# Designing a minibinder for a PIN family toxin

The target is a toxin-antitoxin system toxin component of the PIN family.

Target sequence: MRIVLDTNAVVSALVWGGTPFKLVQAAVDGDLVLCTSPALLTELREVLTRGHLASRLEQRRSSVEEALLLYGALTIAVSPLSVPRVVPSDAEDDHVIAAAVAAEAVFLVSGDRHLLALGNHQGVRIVTPAEAVRLIAVG

Starting binder sequence: MSNSEIWKNAVAELASFVKDKEIRKEIIEDGNKYLEYAKKKGVADDDAEGMIRAFKKGTQPLIEKYGLSENIVLYIQHLFRKRVLQ

The predicted pose of the binder on its target:
């Protein structure tokens, strides 16, 4: 099954070891496929280079480049044909939705209330990291 | 390339992320010693899933032992799996 994580979920996984890290581990084990896009990878790099996140990675004996190396190697990149305006309050949310649609993802994983409020968009189900972990465990 | 050769290459690649030459040697020795242990426990070279499970078991403890990046160890585990399964 193909899944897209929003940028905050990726940061939670790779920097803080939060619940979305279980999805990264499942992808390493071959139990699911993580998808991304060039726009999302660009955003991830920008976010990770912010001072407190970079410092947190160093505390975990890692770096921004090491986190990007893992995530870039682990994910399959898709290139959306367009990025329609879907979430009025956040243009970056439009990029993650476009990636999820282009990937034909089963889940878009986010903690963002605005994304979660959509529920389902073009067959992509929008769920929290905790919901995604429960759903992949059931199969 | 045999899965044992893929293993040894992956261990060498993991060690390359460490600057200290003596720690690199220890990582290579530990990783390849676990390959020999896995073979003695009955994991055949062409048993792809067995080799993948053994590689994870052999590399996971190196994180704490040598203070390695978890992200890098996961990256190397992913590469090993991908190369074995091609």
């Amino acid at each position: 099954m193909r899944i897209v994580l929003d940028t905050n979920a990726v940061v939670s996984a790779l920097v803080w070891g939060g619940t979305p890290f279980k999805l990264v581990q499942a992808a390493v084990d071959g139990d699911l496929v993580l998808c991304t896009s060039p726009a999302l990878l660009t955003e991830l790099r920008e976010v990770l280079t912010r001072g407190h996140l970079a410092s947190r990675l160093e505390q975990r004996r890692s770096s921004v480049e090491e986190a990007l190396l893992l995530y870039g190697a682990l994910t399959i990149a898709v290139s959306p044909l367009s990025v329609p305006r879907v979430v009025p309050s956040d243009a970056e949310d439009d990029h993650v939705i476009a990636a999820a649609v282009a990937a034909e993802a089963v889940f878009l994983v986010s903690g963002d209330r605005h994304l979660l409020a959509l529920g389902n968009h073009q067959g992509v189900r929008i769920v929290t990291p905790a919901e995604a972990v429960r759903l992949i465990a059931v199969g | 390339m045999s899965n044992s050769e893929i293993w040894k290459n992956a261990v060498a690649e993991l060690a390359s992320f460490v600057k200290d030459k003596e720690i690199r040697k220890e990582i290579i020795e530990d990783g390849n010693k676990y390959l020999e242990y896995a073979k003695k426990k009955g994991v055949a070279d062409d048993d792809a899933e067995g080799m993948i499970r053994a590689f994870k078991k052999g590399t996971q403890p190196l994180i704490e032992k040598y203070g390695l990046s978890e992200n890098i160890v996961l990256y190397i585990q992913h590469l090993f799996r991908k190369r074995v399964l091609q």

All structures and changes in binding described here are computed predictions, not measurements.

## 1. Y75I

Q: What does Y75I, in the binder's fourth helix, do to the starting design?

A: Predicted binding is much weaker. Y75 lies against target L69, L70 and A73, while isoleucine reaches only the leucines. Binder N71 picks up target E66, but binder F17 and S69 lose their contacts with target L69 and S62, respectively. The broad ring probably covers this nonpolar patch better. The starting design remains the parent sequence, the one on which new variants are built.

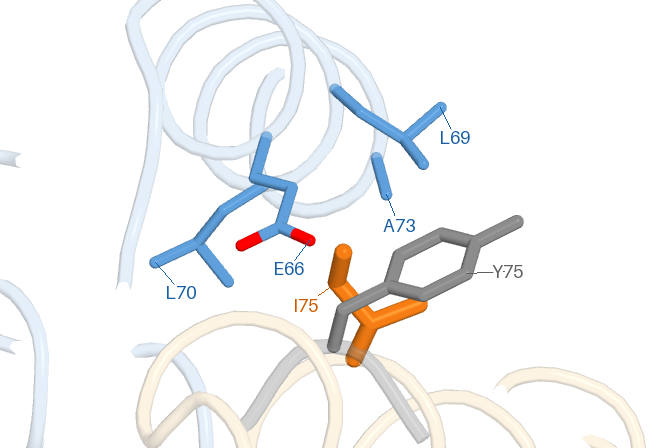
Y75I beside target E66, L69, L70 and A73, with the old side chain gray, the new one orange and target residues blue. The close-ups each come from a single predicted structure, whose polar contacts are dashed; only those that persist from model to model count as bonds in the text.

## 2. R81F

Q: How does R81F, further along helix 4, compare with the parent sequence?

A: It is inferior by the score and is dropped. R81 rests on target D29 and hydrogen-bonds to its backbone. Phenylalanine touches target D29 and G30 but cannot make that bond, and binder H78 trades target A73 for V28. A positive, polar side chain may suit this acidic spot better.

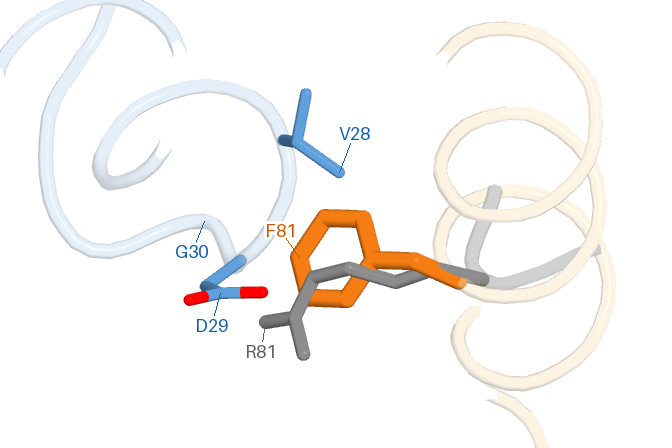
R81F with target V28, D29 and G30.

## 3. E26K+A44S

Q: What follows from E26K+A44S, in binder helix 2 and a loop?

A: Predicted binding is stronger, and this variant becomes the parent sequence. Neither position is in steady contact with the target before or after, so the contacts explain neither the gain nor which substitution supplies it.

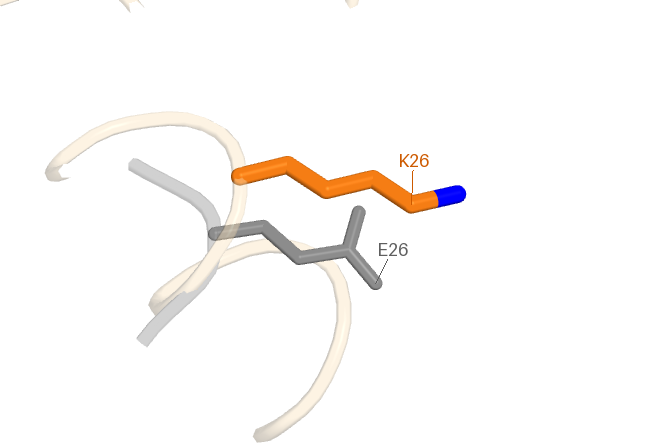
E26K, with no target residue close enough to draw.

## 4. S69P+N71V

Q: How does the binder fare with S69P+N71V, in the loop before helix 4 and near that helix's start?

A: The variant is far inferior by the score. Binder S69 hydrogen-bonds to target S62 and E66, and binder N71 to S62. Proline merely rests against target R61 and S62, and valine against E66 and L70. Losing these bonds or stiffening the loop could be responsible, and the parent sequence stays.

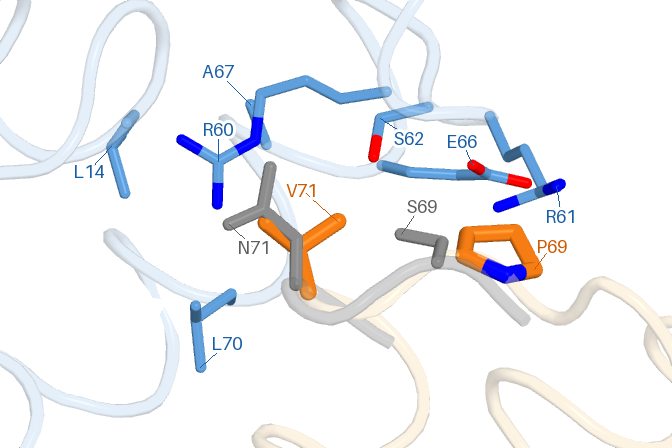
S69P+N71V with target residues including R61, S62, E66 and L70.

## 5. S16E+G58F

Q: What is the effect of S16E+G58F, in binder helices 1 and 3?

A: The pair gives stronger predicted binding and joins the parent sequence. Neither position holds a steady target contact in either form. Binder R81 regains its hydrogen bond to the target D29 backbone, which had lapsed in the parent sequence. The benefit may be indirect and cannot be assigned to one substitution.

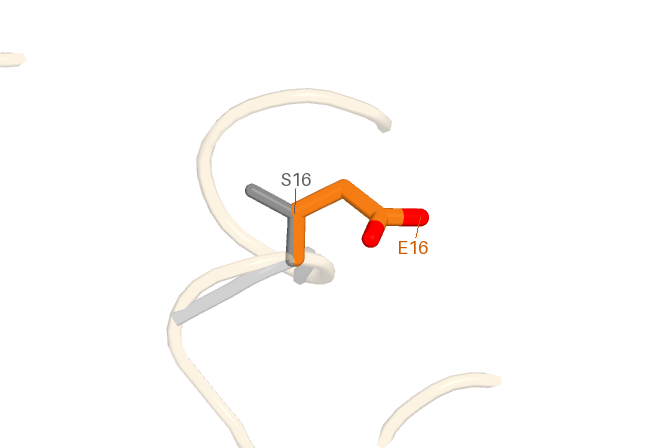
S16E, with no target residue near enough to be shown.

## 6. G67Y+L74R

Q: What happens with G67Y in the binder's loop and L74R in helix 4?

A: Predicted binding is far weaker, and the binder can no longer be placed reliably. In the parent sequence, which is retained, G67 only grazes target R61, whereas L74 sits among target F21, V28 and L70. A charge in that oily site is a plausible cause, though the tyrosine may contribute.

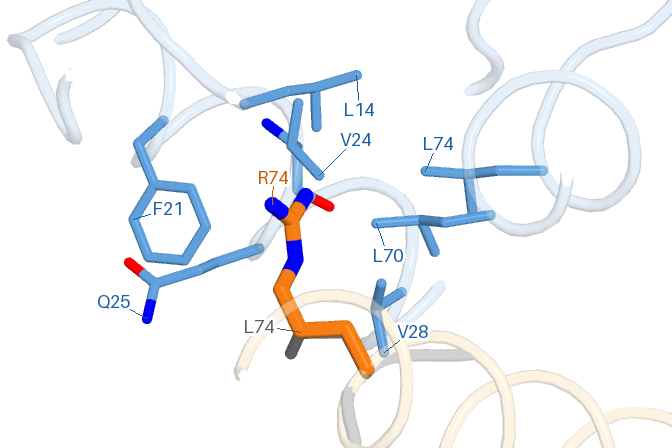
L74R laid onto the earlier design's pose, with target residues including F21, V28 and L70.

## 7. Y75H

Q: How does Y75H, in binder helix 4, perform?

A: By the score it is greatly inferior, so tyrosine stays. Like isoleucine, histidine keeps target L69 and L70 but misses A73. Two chemically different replacements share this loss, which suggests that tyrosine's reach matters and a smaller ring is insufficient.

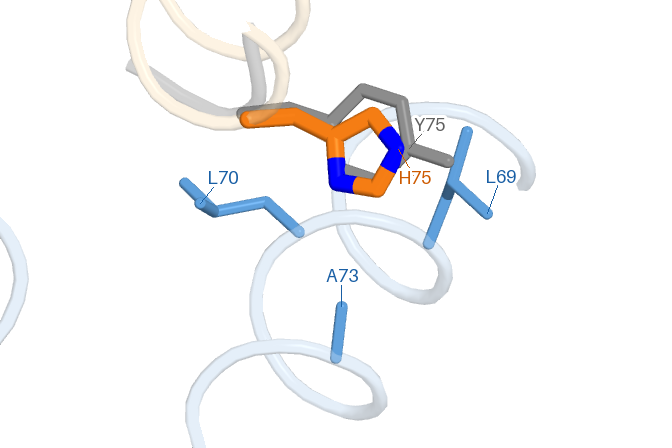
Y75H with target L69, L70 and A73.

## 8. N71T+L74Y

Q: Where does N71T+L74Y, both in helix 4, leave the design?

A: Predicted binding is weaker, and neither substitution is kept. Threonine preserves N71's hydrogen bond to target S62 and its L70 contact, adding E66. Tyrosine keeps target F21 and L70 and bonds to Q25, but gives up V28. Binder S69 moves from target S62 to the R61 backbone, and binder E70 leaves target F21. The bulkier ring may unsettle its neighbours, although it is not tested alone.

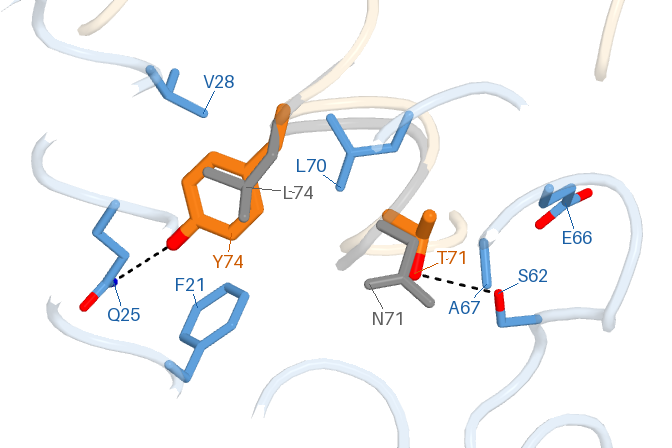
N71T+L74Y with target residues including F21, Q25, V28, S62 and L70.

## 9. N71L

Q: What does N71L, near the start of helix 4, do on its own?

A: It is superior by the score and enters the parent sequence. Asparagine hydrogen-bonds to target S62 and touches L70. Leucine gives up the bond but fits against target S62, A67 and L70. The added nonpolar packing apparently outweighs the lost polar contact.

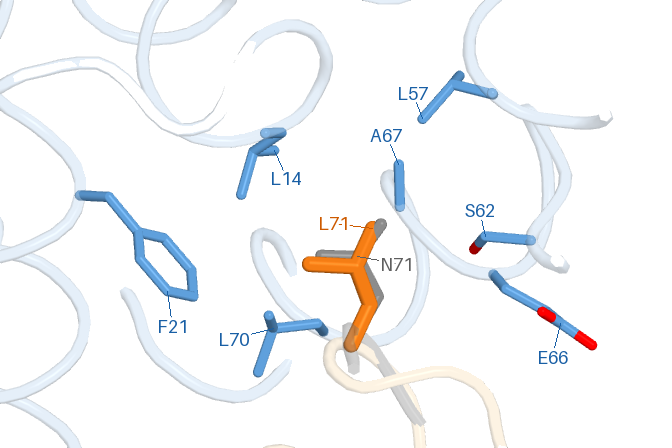
N71L with target residues including S62, A67 and L70.

## 10. E70R+L71A

Q: What comes of E70R+L71A, side by side in helix 4?

A: Predicted binding becomes much weaker, with no trustworthy placement on the target. Binder E70 had lain against target F21 and formed a salt bridge with R60, so arginine would bring like charges together. Alanine would also remove much of L71's packing against target S62, A67 and L70. Either could be costly, and both are discarded.

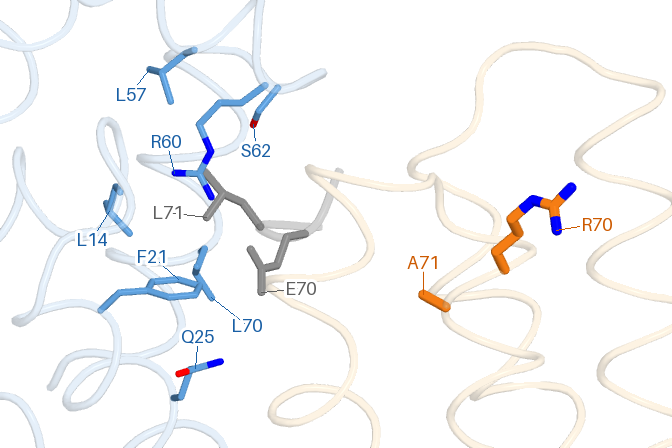
E70R+L71A laid onto the earlier design's pose, with target residues including F21, R60, S62 and L70.

## 11. F17V

Q: How does the design respond to F17V in binder helix 1?

A: The result is inferior by the score. F17 touches target L69, whereas valine makes no lasting contact, probably because it is too short. Binder S69 also stops packing against target S62. The parent sequence keeps its phenylalanine.

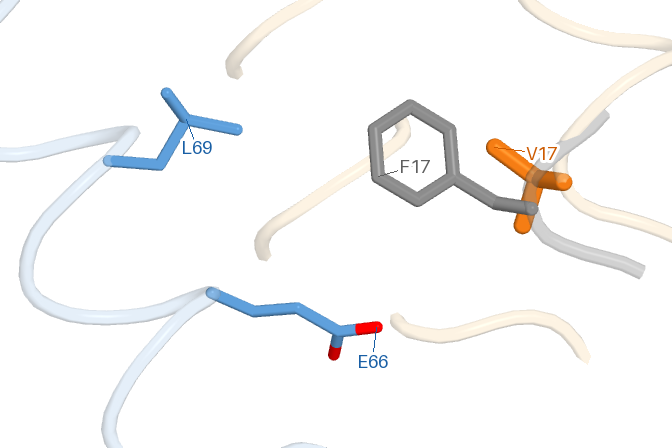
F17V with target E66 and L69.

## 12. I72M+R81K

Q: What do I72M+R81K, both in helix 4, do to predicted binding?

A: It is much weaker, and the pair is set aside. Methionine touches target E66 just as isoleucine does. R81 now only rests against target D29, while lysine hydrogen-bonds to that residue's backbone. These modest contact changes do not account for so large a drop.

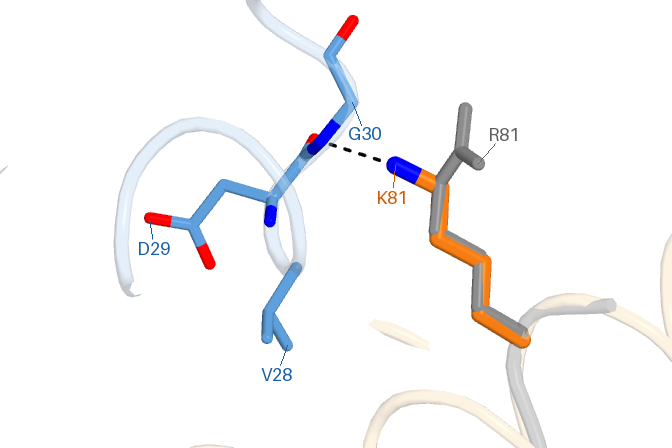
R81K with target V28, D29 and G30.

## 13. G67M

Q: How does G67M, in the loop before helix 4, compare?

A: Predicted binding is essentially unchanged, and the parent sequence stands. Glycine just brushes target R61, and methionine makes fuller contact with it. The position evidently has room for a longer side chain, but an extra contact need not bring a benefit.

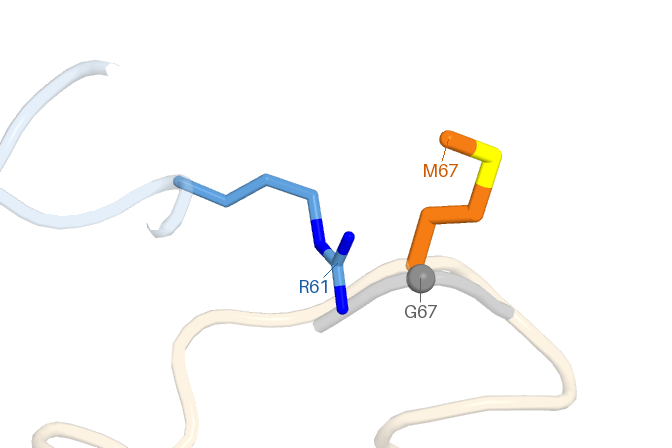
G67M with target R61.

## 14. S69M+E70Q

Q: What is the outcome of S69M+E70Q, where the binder's loop meets helix 4?

A: This variant is far inferior by the score and is not kept. Methionine touches target S62 without serine's hydrogen bond, and glutamine keeps target F21 without the R60 salt bridge. The binder shifts: its L71 reaches target L14, its F17 and Y75 leave target L69, and its L74 leaves target L70. The two polar links may help hold the helix in position.

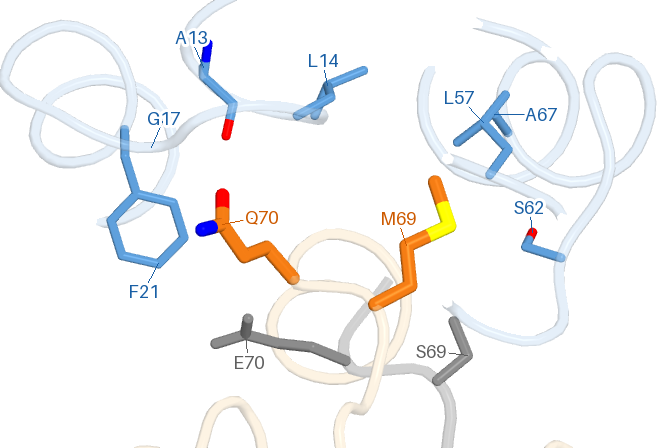
S69M+E70Q with target residues including L14, F21 and S62.

## 15. K56H+E70D

Q: What happens when K56H in helix 3 accompanies E70D in helix 4?

A: Weaker binding is predicted, so the parent sequence is unchanged. Histidine loses K56's salt bridge to target D29 and has no steady contact. Aspartate still pairs with target R60 but, being shorter than glutamate, no longer lies against F21. Either loss could explain the decline.

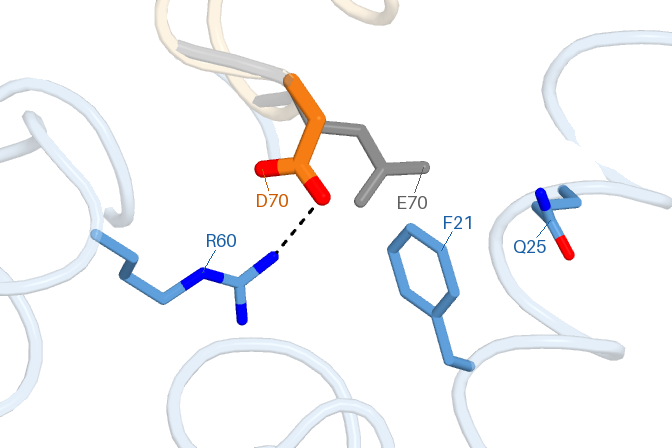
E70D with target F21, Q25 and R60.

## 16. S69P+E70N

Q: How does S69P+E70N fare at the entrance to helix 4?

A: Predicted binding is far weaker, and the pair is rejected. Proline leaves target S62 for R61, forfeiting serine's hydrogen bond. Neutral asparagine loses the salt bridge to target R60 and only skims F21. As with S69M+E70Q, both polar links vanish together, so their shares cannot be separated.

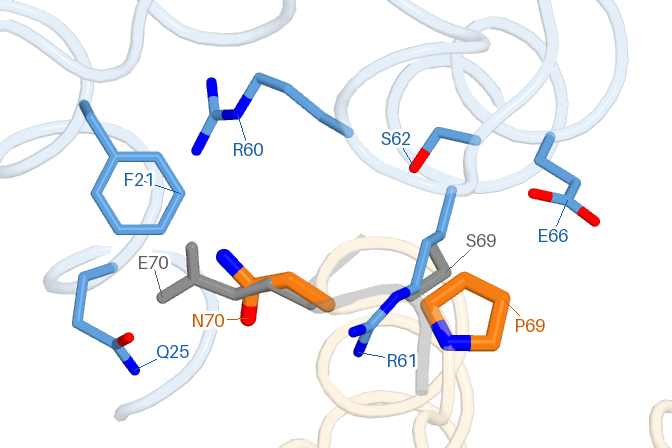
S69P+E70N with target residues including F21, R60, R61 and S62.

## 17. S69E

Q: What does S69E, in the binder's loop, do by itself?

A: By the score it is markedly inferior, and serine stays. Glutamate touches target R61 and S62, but loses the hydrogen bond to S62 and brings a negative charge near target E66. Repulsion may add to the cost, while the missing bond is common to every replacement tried here.

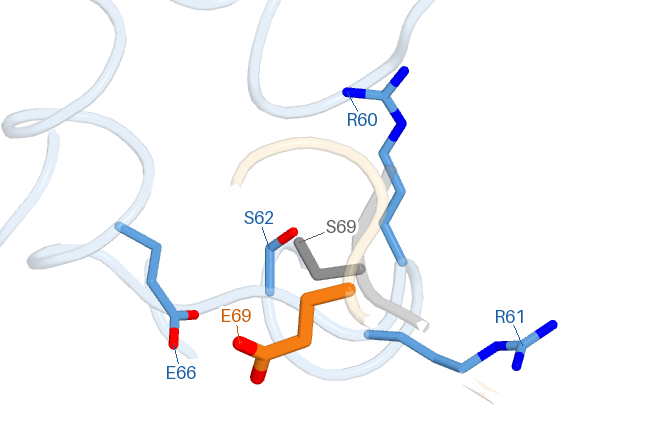
S69E with target R60, R61, S62 and E66.

## 18. K56R+I72D

Q: What results from K56R in helix 3 together with I72D in helix 4?

A: Predicted binding is weaker, and the parent sequence is retained. Arginine preserves lysine's salt bridge with target D29. Aspartate touches target E66 as isoleucine did, but now sets like charges side by side. That repulsion is the likelier cause, though neither substitution is isolated.

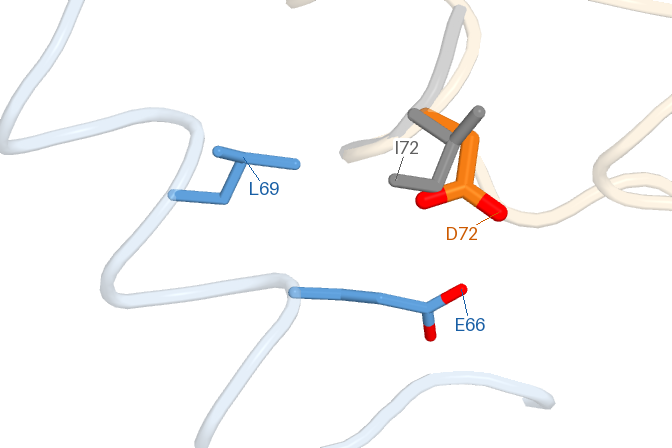
I72D with target E66 and L69.

## The resulting design

The best design overall carries S16E+E26K+A44S+G58F+N71L. It is far superior to the starting design by the score, and its interface is predicted with confidence.

Final binder sequence: MSNSEIWKNAVAELAEFVKDKEIRKKIIEDGNKYLEYAKKKGVSDDDAEGMIRAFKKFTQPLIEKYGLSELIVLYIQHLFRKRVLQ

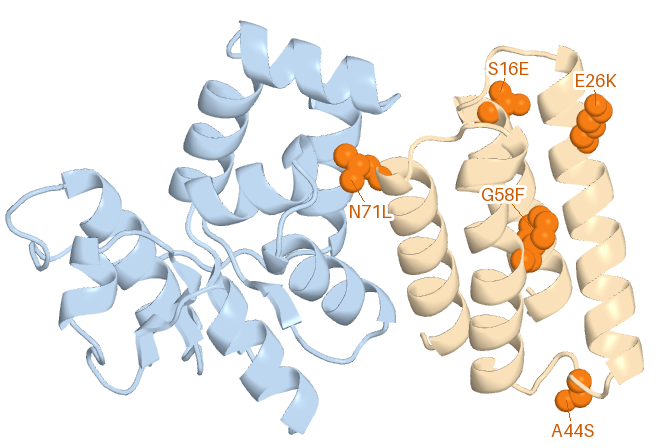
The whole final complex, with the target pale blue, the binder pale orange and side chains that differ from the start as orange spheres.

## What the predictions favor

Binder helix 4 carries most of the modelled interface, covering a largely nonpolar surface. The predictions favor leucine at binder position 71, against target S62, A67 and L70, and leucine at 74, against target F21, V28 and L70. Tyrosine at 75 spans target L69, L70 and A73, with binder F17 also reaching L69. Binder H78 touches target A73 and L74, although it is never varied.

Around this patch, the predictions favor a small hydrogen-bonding serine at binder position 69 for target S62, and glutamate at 70, which has both the charge for target R60 and the length for F21. Positive side chains at binder positions 56 and 81 face target D29, and uncharged I72 lies beside target E66. The evidence for positions 56, 70, 72 and 74 comes only from paired substitutions and is less certain.

The predictions argue against smaller side chains at binder positions 17 and 75, replacing S69, phenylalanine at 81 and acidic residues near target E66. Positive charge at binder position 70 or 74 also looks unfavorable. Substitutions without direct target contact can strengthen predicted binding too, but at the interface the model favors fuller nonpolar packing with the S69 hydrogen bond and the flanking salt bridges intact.